# A nanobody on the basic, aromatic face of a DUF1801 protein

The target is a DUF1801 domain-containing protein from Desulfotomaculum sp.; the chain used here may be one domain of it. The binder is a nanobody, a single antibody domain that reaches its target mainly through three loops, CDR1, CDR2 and CDR3. Both chains are numbered sequentially.

Target sequence: MYTKLIIDTLETLNTFDQIVVQIDQISSELRGRYMIFKARVLLLDGTNLRIYRAWKDGLEVVYNYYWLDQNNQLIIGWDNSHEVKGISTSPHHKHMGKQNIRVASDEITLANILNVIRDKILKS

Starting nanobody: QVQLVESGGGLVQSGDSLRLSCTASGRTSGIDIMGWYRQAPGKRRELVADIGRDGDTDYADSVKGRFTISRDNTKDTVYLQMNSLKPEDTAVYYCNAFRLVGSANYWGKGTQVTVSS

Modelled complex:
Amino acid sequence: MYTKLIIDTLETLNTFDQIVVQIDQISSELRGRYMIFKARVLLLDGTNLRIYRAWKDGLEVVYNYYWLDQNNQLIIGWDNSHEVKGISTSPHHKHMGKQNIRVASDEITLANILNVIRDKILKS
Amino acid sequence: QVQLVESGGGLVQSGDSLRLSCTASGRTSGIDIMGWYRQAPGKRRELVADIGRDGDTDYADSVKGRFTISRDNTKDTVYLQMNSLKPEDTAVYYCNAFRLVGSANYWGKGTQVTVSS
Repeated sequence: MYTKLIIDTLETLNTFDQIVVQIDQISSELRGRYMIFKARVLLLDGTNLRIYRAWKDGLEVVYNYYWLDQNNQLIIGWDNSHEVKGISTSPHHKHMGKQNIRVASDEITLANILNVIRDKILKS
Repeated sequence: QVQLVESGGGLVQSGDSLRLSCTASGRTSGIDIMGWYRQAPGKRRELVADIGRDGDTDYADSVKGRFTISRDNTKDTVYLQMNSLKPEDTAVYYCNAFRLVGSANYWGKGTQVTVSS
């Protein structure tokens, strides 16, 4: 079960090989009924994406996808790890810019997030 | 930084009950799992029970039916009701809090539970 979840995450990243240069700092941890996965994705423009995913009994319960510039400063962060008052998509939200301003997000899958990143990288 | 404070341990007779509690303080936002581990002399620390933010529980086989974990998210507090205690339950019981993002563990200092026959 958990091997497939990790493989599916990596396969999703590989479908974005036009912007993904390297995947490293890969680790996974089984803790009871939870599987936790993390990785760093080096992107074509020198930015990077930090990935945390967690599943409970095979169902995603947490995601955290932080897109960082070359100095590891936040560009966009997507997460669902806590409730955010005043945001219609709570607990789903994203963090914008170096001030970490929280706004609504309906970009809740890794593939959707990678589409956003790819479009921004390829348009620049 | 998360600090965990346990209470409720002690010396009891076989068949008795105890209730442990543990309160988290500090940066408690994002704690996903709280629970209890125990360690008897000469043994590895083992999971006793844990509970997720959604209330879903998991128990070691050795305590199923005797122990009940519960959680009050408004107080960041977890409880362990231990019924029908046995000498084999004798251990130091440690509160644990776990944040899935970053795989961060936080541990209390532990509270001794001793069950005499």

The site lies mostly on strands of the target. It combines positive charge (R31, K38, K56, and R33 in a loop with G32), aromatic rings (Y34, Y52), small or greasy residues (I36, A54, V62) and polar N64. Such a surface offers partners for acidic, aromatic and aliphatic side chains alike.

Every structure and every binding outcome below is a computer prediction, not a measurement. Each step applies its substitutions to the running best, the most favorable design so far, and only a predicted improvement replaces it.

## Step 1: L100V/N105D

Both substitutions are in CDR3. What the L100V/N105D variant does to predicted binding, relative to the starting design, is improve it, and it becomes the running best.

The model finds no reliable placement for the starting design, so the old contacts of L100 and N105 are unknown. In the new model, V100 packs against target Y34 and its backbone hydrogen-bonds to target Y52, while D105 forms a salt bridge with target R31. A likely contributor is charge: aspartate can pair with arginine in a way neutral asparagine cannot. The two changes are not separated.

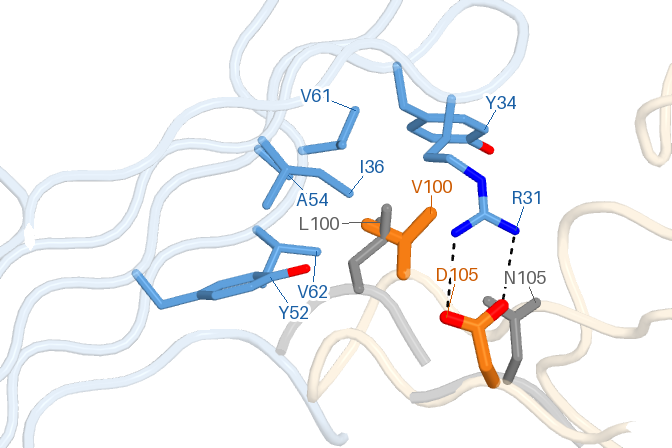
Close-up of L100V and N105D, with the old side chains gray, the new ones orange, and target residues including R31, Y34 and Y52 blue. In every panel, a dashed line is a polar contact in that particular model; the discussion ignores those that don't recur across predictions.

## Step 2: I33L/D50Y/V101P

These fall in CDR1, CDR2 and CDR3 respectively. Tried together, they leave binding to the target steady, per model, and the running best stays as it was.

L33 keeps the packing of I33 on target R31 and Y34. D50 only grazes target G32, whereas Y50 packs on R31 and hydrogen-bonds to it. P101 keeps V101's contact with target V62 but loses the one with S81. Elsewhere, binder D56 gains a salt bridge with target K56, while binder N96 loses its hydrogen bond to R31. Gains and losses may simply offset each other.

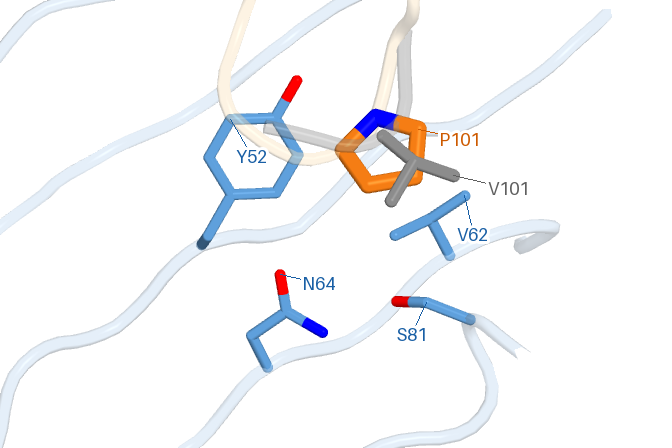
Close-up of V101P beside target residues Y52, V62, N64 and S81.

## Step 3: D56A/T57I/F98I

Two CDR2 positions and one in CDR3 change. D56A/T57I/F98I was evaluated for its effect on binding to the target, and the predicted call is strongly unfavorable; none is carried forward.

In the running best, D56 packs on target R33, T57 lies at the edge of the same residue, and F98 packs on target R31 and I36. The variant has no dependable placement, so its new contacts cannot be read. One plausible loss is the flat aromatic ring of F98, which isoleucine does not replace, but the trio cannot be untangled.

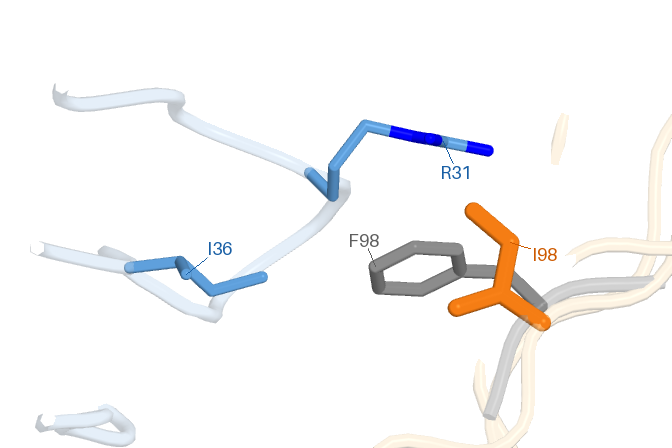
Close-up of F98I, laid onto the earlier design's pose, near target R31 and I36.

## Step 4: D32S/G52D/V101S

One substitution falls in each CDR. When D32S/G52D/V101S is applied, contact with the target should strengthen, by prediction, and all three join the running best.

S32 still packs on target Y34, as D32 does. G52 has no steady contact, but D52 forms a salt bridge with target K56. S101 keeps V101's packing on V62 and loses that on S81. Binder D56 also reaches K56, though it now sits near the like-charged target D57, and V100 adds packing on I36. The new acid opposite a lysine is a reasonable, unisolated explanation.

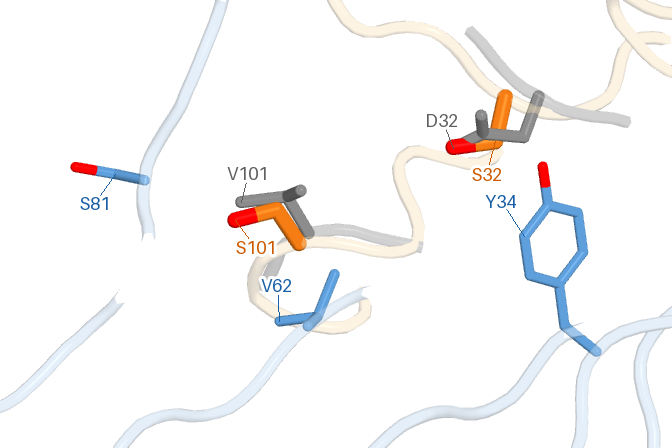
Close-up of D32S and V101S with target residues Y34, V62 and S81.

## Step 5: G30L/I33L/D56N

Two CDR1 positions and one in CDR2 change. Honestly, the G30L/I33L/D56N mutant looks like an improvement in the model, and it becomes the running best.

Neither G30 nor L30 has a steady target contact. L33 keeps I33's packing on R31 but exchanges Y34 for G32. D56 has salt bridges with target R33 and K56 but lies close to D57; N56 gives up those charge pairs and still packs on R33. Removing the repulsion from D57 may help. V100's packing on I36 and S101's on V62 are lost, so the contacts alone do not fully explain the gain.

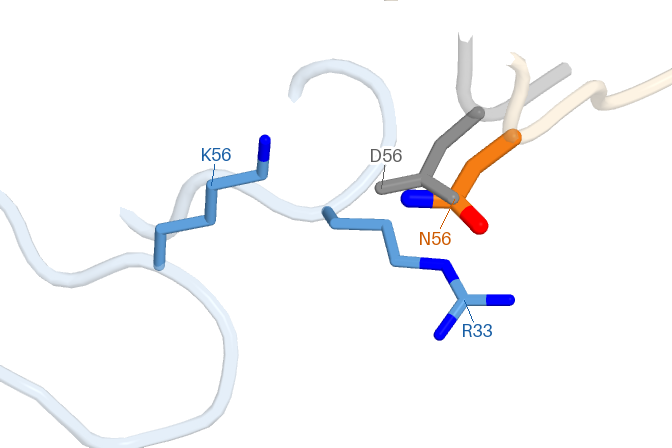
Close-up of D56N with target residues R33 and K56.

## Step 6: D58N/V100L/S103D

One CDR2 and two CDR3 positions change. The comment attached to D58N/V100L/S103D: it seems to hurt binding, according to the prediction. The running best is kept.

D58 grazes target G32, and N58 loses even that. L100 keeps the Y34 packing and the backbone hydrogen bond to Y52, and adds I36, A54 and V62. S103 packs on Y52; D103 retains this and gains packing and a salt bridge with target K38, but comes close to the acidic E29. More contact does not bring a better prediction here, and the listed contacts do not show which change is responsible.

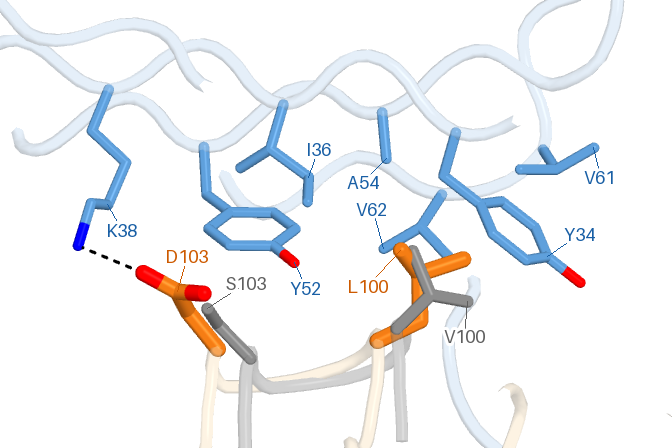
Close-up of V100L and S103D among target residues including Y34, I36, K38 and Y52.

## Step 7: D58H/F98Y

This pair joins CDR2 and CDR3. What the D58H/F98Y variant does to predicted binding, relative to the running best, is reduce it, so neither change is kept.

H58 loses the slight contact D58 has with target G32. Y98 packs on R31 and I36 just as F98 does. Tyrosine adds a polar hydroxyl to the ring, which may suit this partly greasy spot less well, but D58H could equally account for the drop.

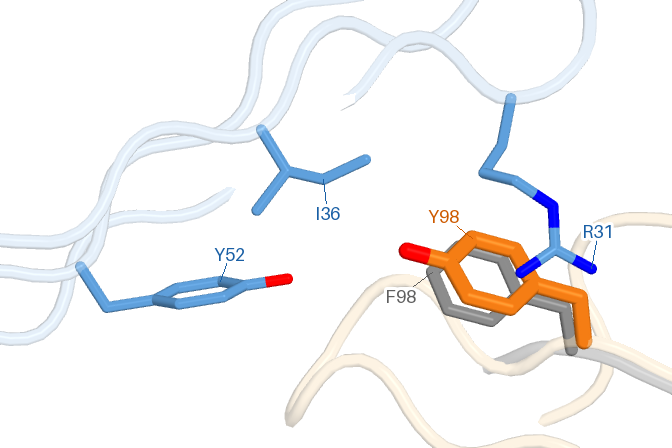
Close-up of F98Y with target residues R31, I36 and Y52.

## Step 8: S101G/D105R

Both positions are in CDR3. Tried together, S101G/D105R makes binding to the target drop sharply, per model, and the running best stands.

Before the change, the side chain of S101 hydrogen-bonds to the backbone of target S81, and D105 forms a salt bridge with R31. Glycine has no side chain to make the first contact, and arginine would set positive charge against positive charge. That reversal is a likely cause, although the variant has no trustworthy placement to confirm it.

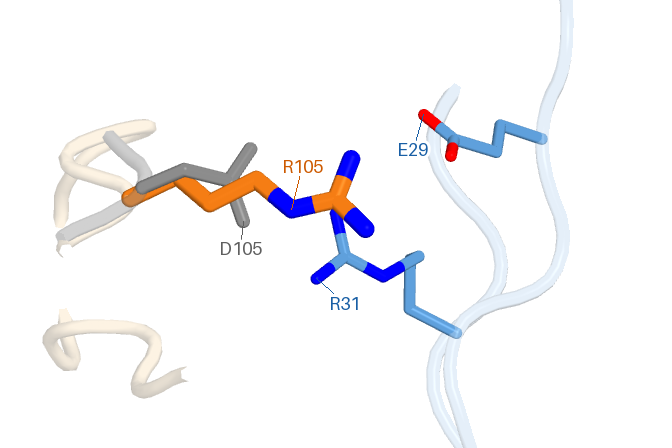
Close-up of D105R, laid onto the earlier design's pose, near target E29 and R31.

## Step 9: L33V/D52N

The changes are in CDR1 and CDR2. L33V/D52N was evaluated for its effect on binding to the target, and the predicted call is heavily unfavorable. Both are dropped.

L33 packs on target R31 and G32, and D52 holds a salt bridge with K56. Valine is shorter than leucine, and asparagine lacks the charge needed for the salt bridge. Either loss may matter; the model gives no reliable new pose from which to judge.

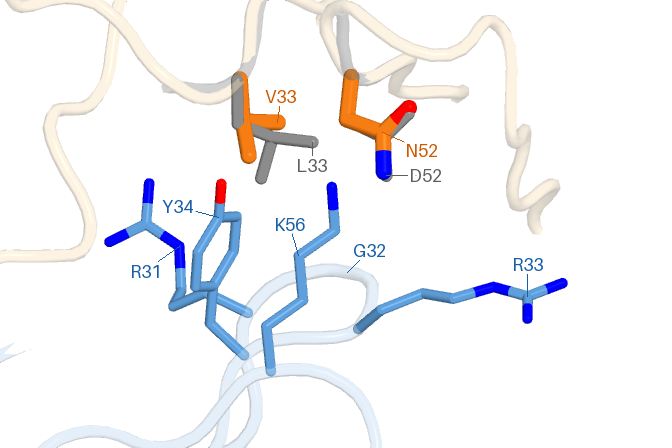
Close-up of L33V and D52N, laid onto the earlier design's pose, with target residues including R31, G32 and K56.

## Step 10: L33Y/N56E/F98Y

Each CDR receives one substitution. When L33Y/N56E/F98Y is applied, contact with the target should weaken greatly, by prediction, and the running best is unchanged.

The contacts at stake are L33 on R31 and G32, N56 on R33, and F98 on R31 and I36. None can be traced in the variant, whose placement is uncertain. Y33 is much bulkier than leucine, and E56 restores a negative charge in the neighborhood of target D57; either could contribute.

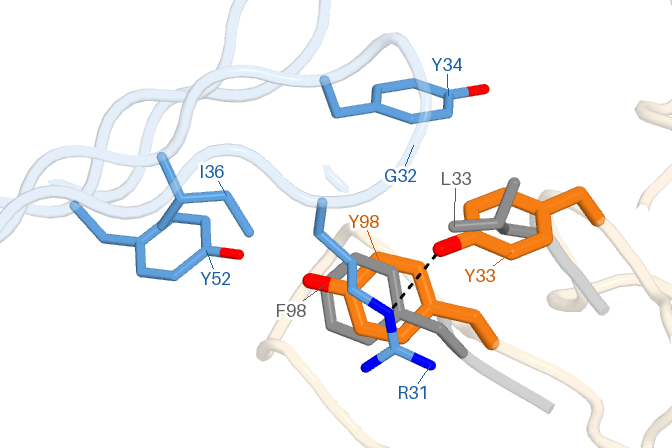
Close-up of L33Y and F98Y with target residues R31, G32, Y34, I36 and Y52.

## Step 11: R99V/S103D

Both substitutions are in CDR3. Honestly, the R99V/S103D mutant looks like an improvement in the model, and both changes enter the running best.

Position 99 has no steady target contact before or after. S103 packs on target Y52; D103 keeps that, packs on K38 as well and forms a salt bridge with it. The opposite charges offer a sensible reason. S103D also appears in step 6's weaker combination, so its benefit may depend on its companions.

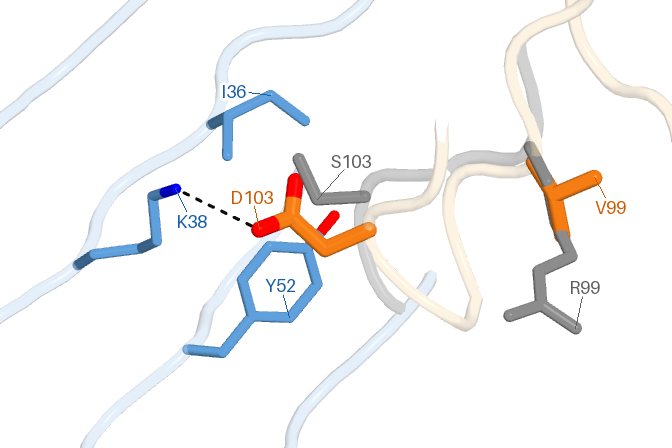
Close-up of R99V and S103D with target residues I36, K38 and Y52.

## Step 12: L33N/D54Q/D103I

One position changes in each CDR. The comment attached to L33N/D54Q/D103I: it seems to hurt binding badly, by prediction. Nothing is carried forward.

L33 packs on target R31, D54 has a salt bridge with target K56, and D103 has one with K38. All three substitutions discard the existing chemistry: a greasy side chain becomes polar, and two acids become uncharged. Losing both charge pairs is a likely part of the fall, though no confident new pose is available.

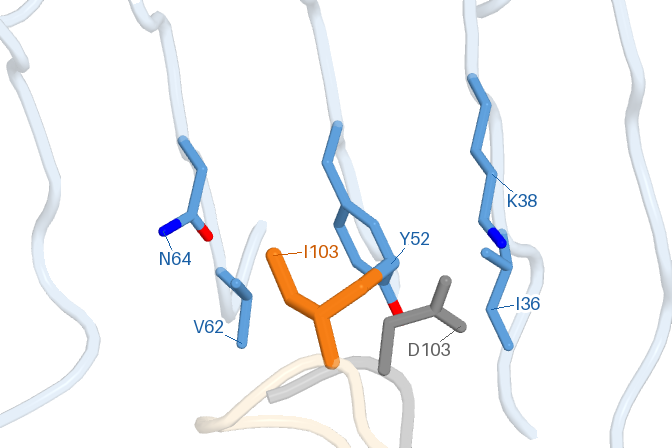
Close-up of D103I with target residues I36, K38, Y52, V62 and N64.

## Step 13: N56D/V100L

The pair spans CDR2 and CDR3. What the N56D/V100L variant does to predicted binding, relative to the running best, is reduce it, and the running best remains.

N56 packs on target R33 and hydrogen-bonds to it; D56 keeps the packing and forms salt bridges with R33 and K56. L100 keeps V100's contacts with Y34, V62 and the Y52 hydrogen bond, adding I36 and A54. The contacts look richer, so they do not explain the decline. A cost in fitting the larger leucine is possible but not shown.

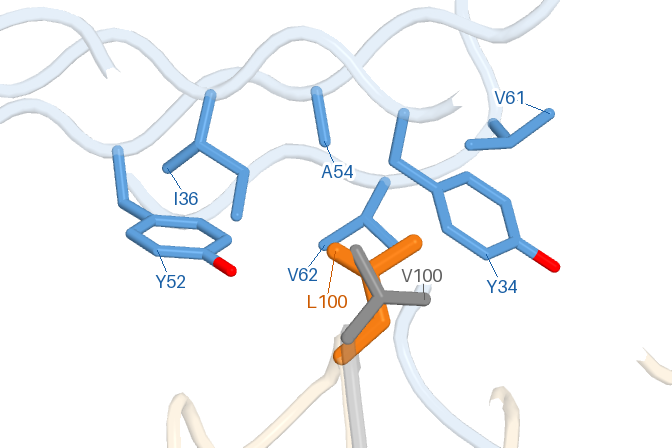
Close-up of V100L with target residues including Y34, I36, Y52, A54 and V62.

## Step 14: L33G/N56T/D103E

Again, each CDR has one change. Tried together, L33G/N56T/D103E makes binding to the target drop sharply, per model, and all three are set aside.

The running best has L33 on R31, N56 packed on and hydrogen-bonded to R33, and D103 paired with K38. Glycine removes the whole leucine side chain, a plausible source of loss. E103 keeps the negative charge but is longer, so charge alone may not be sufficient there. Without a reliable pose, the shares remain unknown.

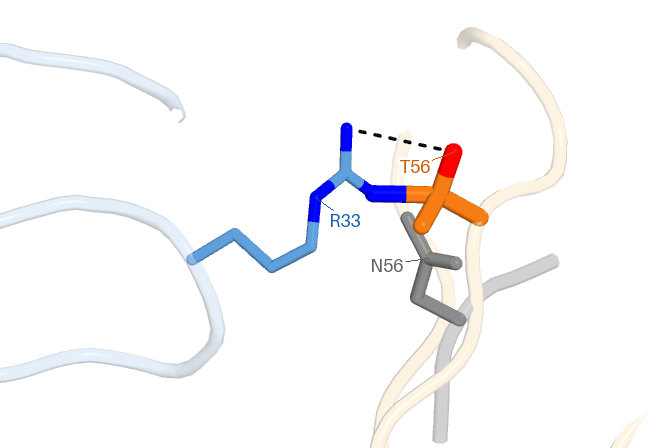
Close-up of N56T beside target R33.

## Step 15: D50G/F98L

The changes are in CDR2 and CDR3. D50G/F98L was evaluated for its effect on binding to the target, and the predicted call is strongly unfavorable. The running best is retained.

D50 only brushes target G32, while F98 packs on R31 and I36. Leucine is greasy but not aromatic, so loss of the ring is the likelier problem, though D50G is not tested separately.

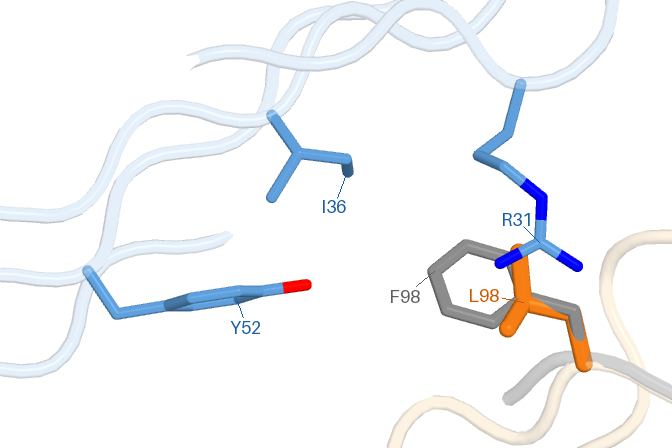
Close-up of F98L, laid onto the earlier design's pose, with target residues R31, I36 and Y52.

## The overall best

The design reached with R99V/S103D in step 11 is the overall best, and is predicted to bind far better than the starting nanobody.

Final nanobody: QVQLVESGGGLVQSGDSLRLSCTASGRTSLISLMGWYRQAPGKRRELVADIDRDGNTDYADSVKGRFTISRDNTKDTVYLQMNSLKPEDTAVYYCNAFVVSGDADYWGKGTQVTVSS

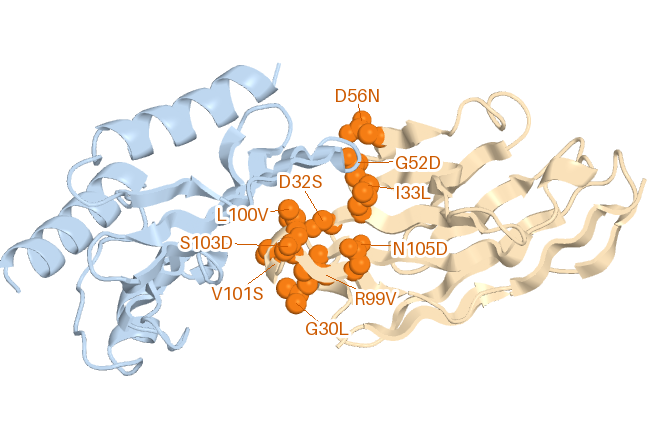
The whole complex, with the target pale blue, the nanobody pale orange, and side chains that differ from the start shown as orange spheres.

## What this target wants from a binder

The predictions favor acids set against the target's positive charges: binder D105 facing R31, D52 and D54 facing K56, and D103 facing K38. Variants that remove or reverse these charges fare far worse, always in combination with other changes. Even D103E, which keeps the charge, belongs to a failing trio.

Between these charges, the predictions favor F98 on R31 and I36. Isoleucine, leucine and tyrosine all appear in weaker variants. At position 33, leucine suits the site near R31; isoleucine is also tolerated, while valine, tyrosine, asparagine and glycine occur only in much weaker combinations. V100 serves Y34, V62 and Y52; leucine there makes more contacts yet accompanies two declines.

More acid is not always better. N56, beside R33 and near D57, is favored over aspartate in the combinations tried, and alanine, glutamate and threonine fare no better. D58 is best left alone, since both replacements accompany losses despite its faint contact.

The advice is therefore to match each lysine or arginine with a well-placed acid, keep the aromatic ring and compact greasy contacts, and avoid extra bulk or negative charge near the target's own acids. Because most substitutions were tested in groups, these remain predicted preferences, not isolated effects.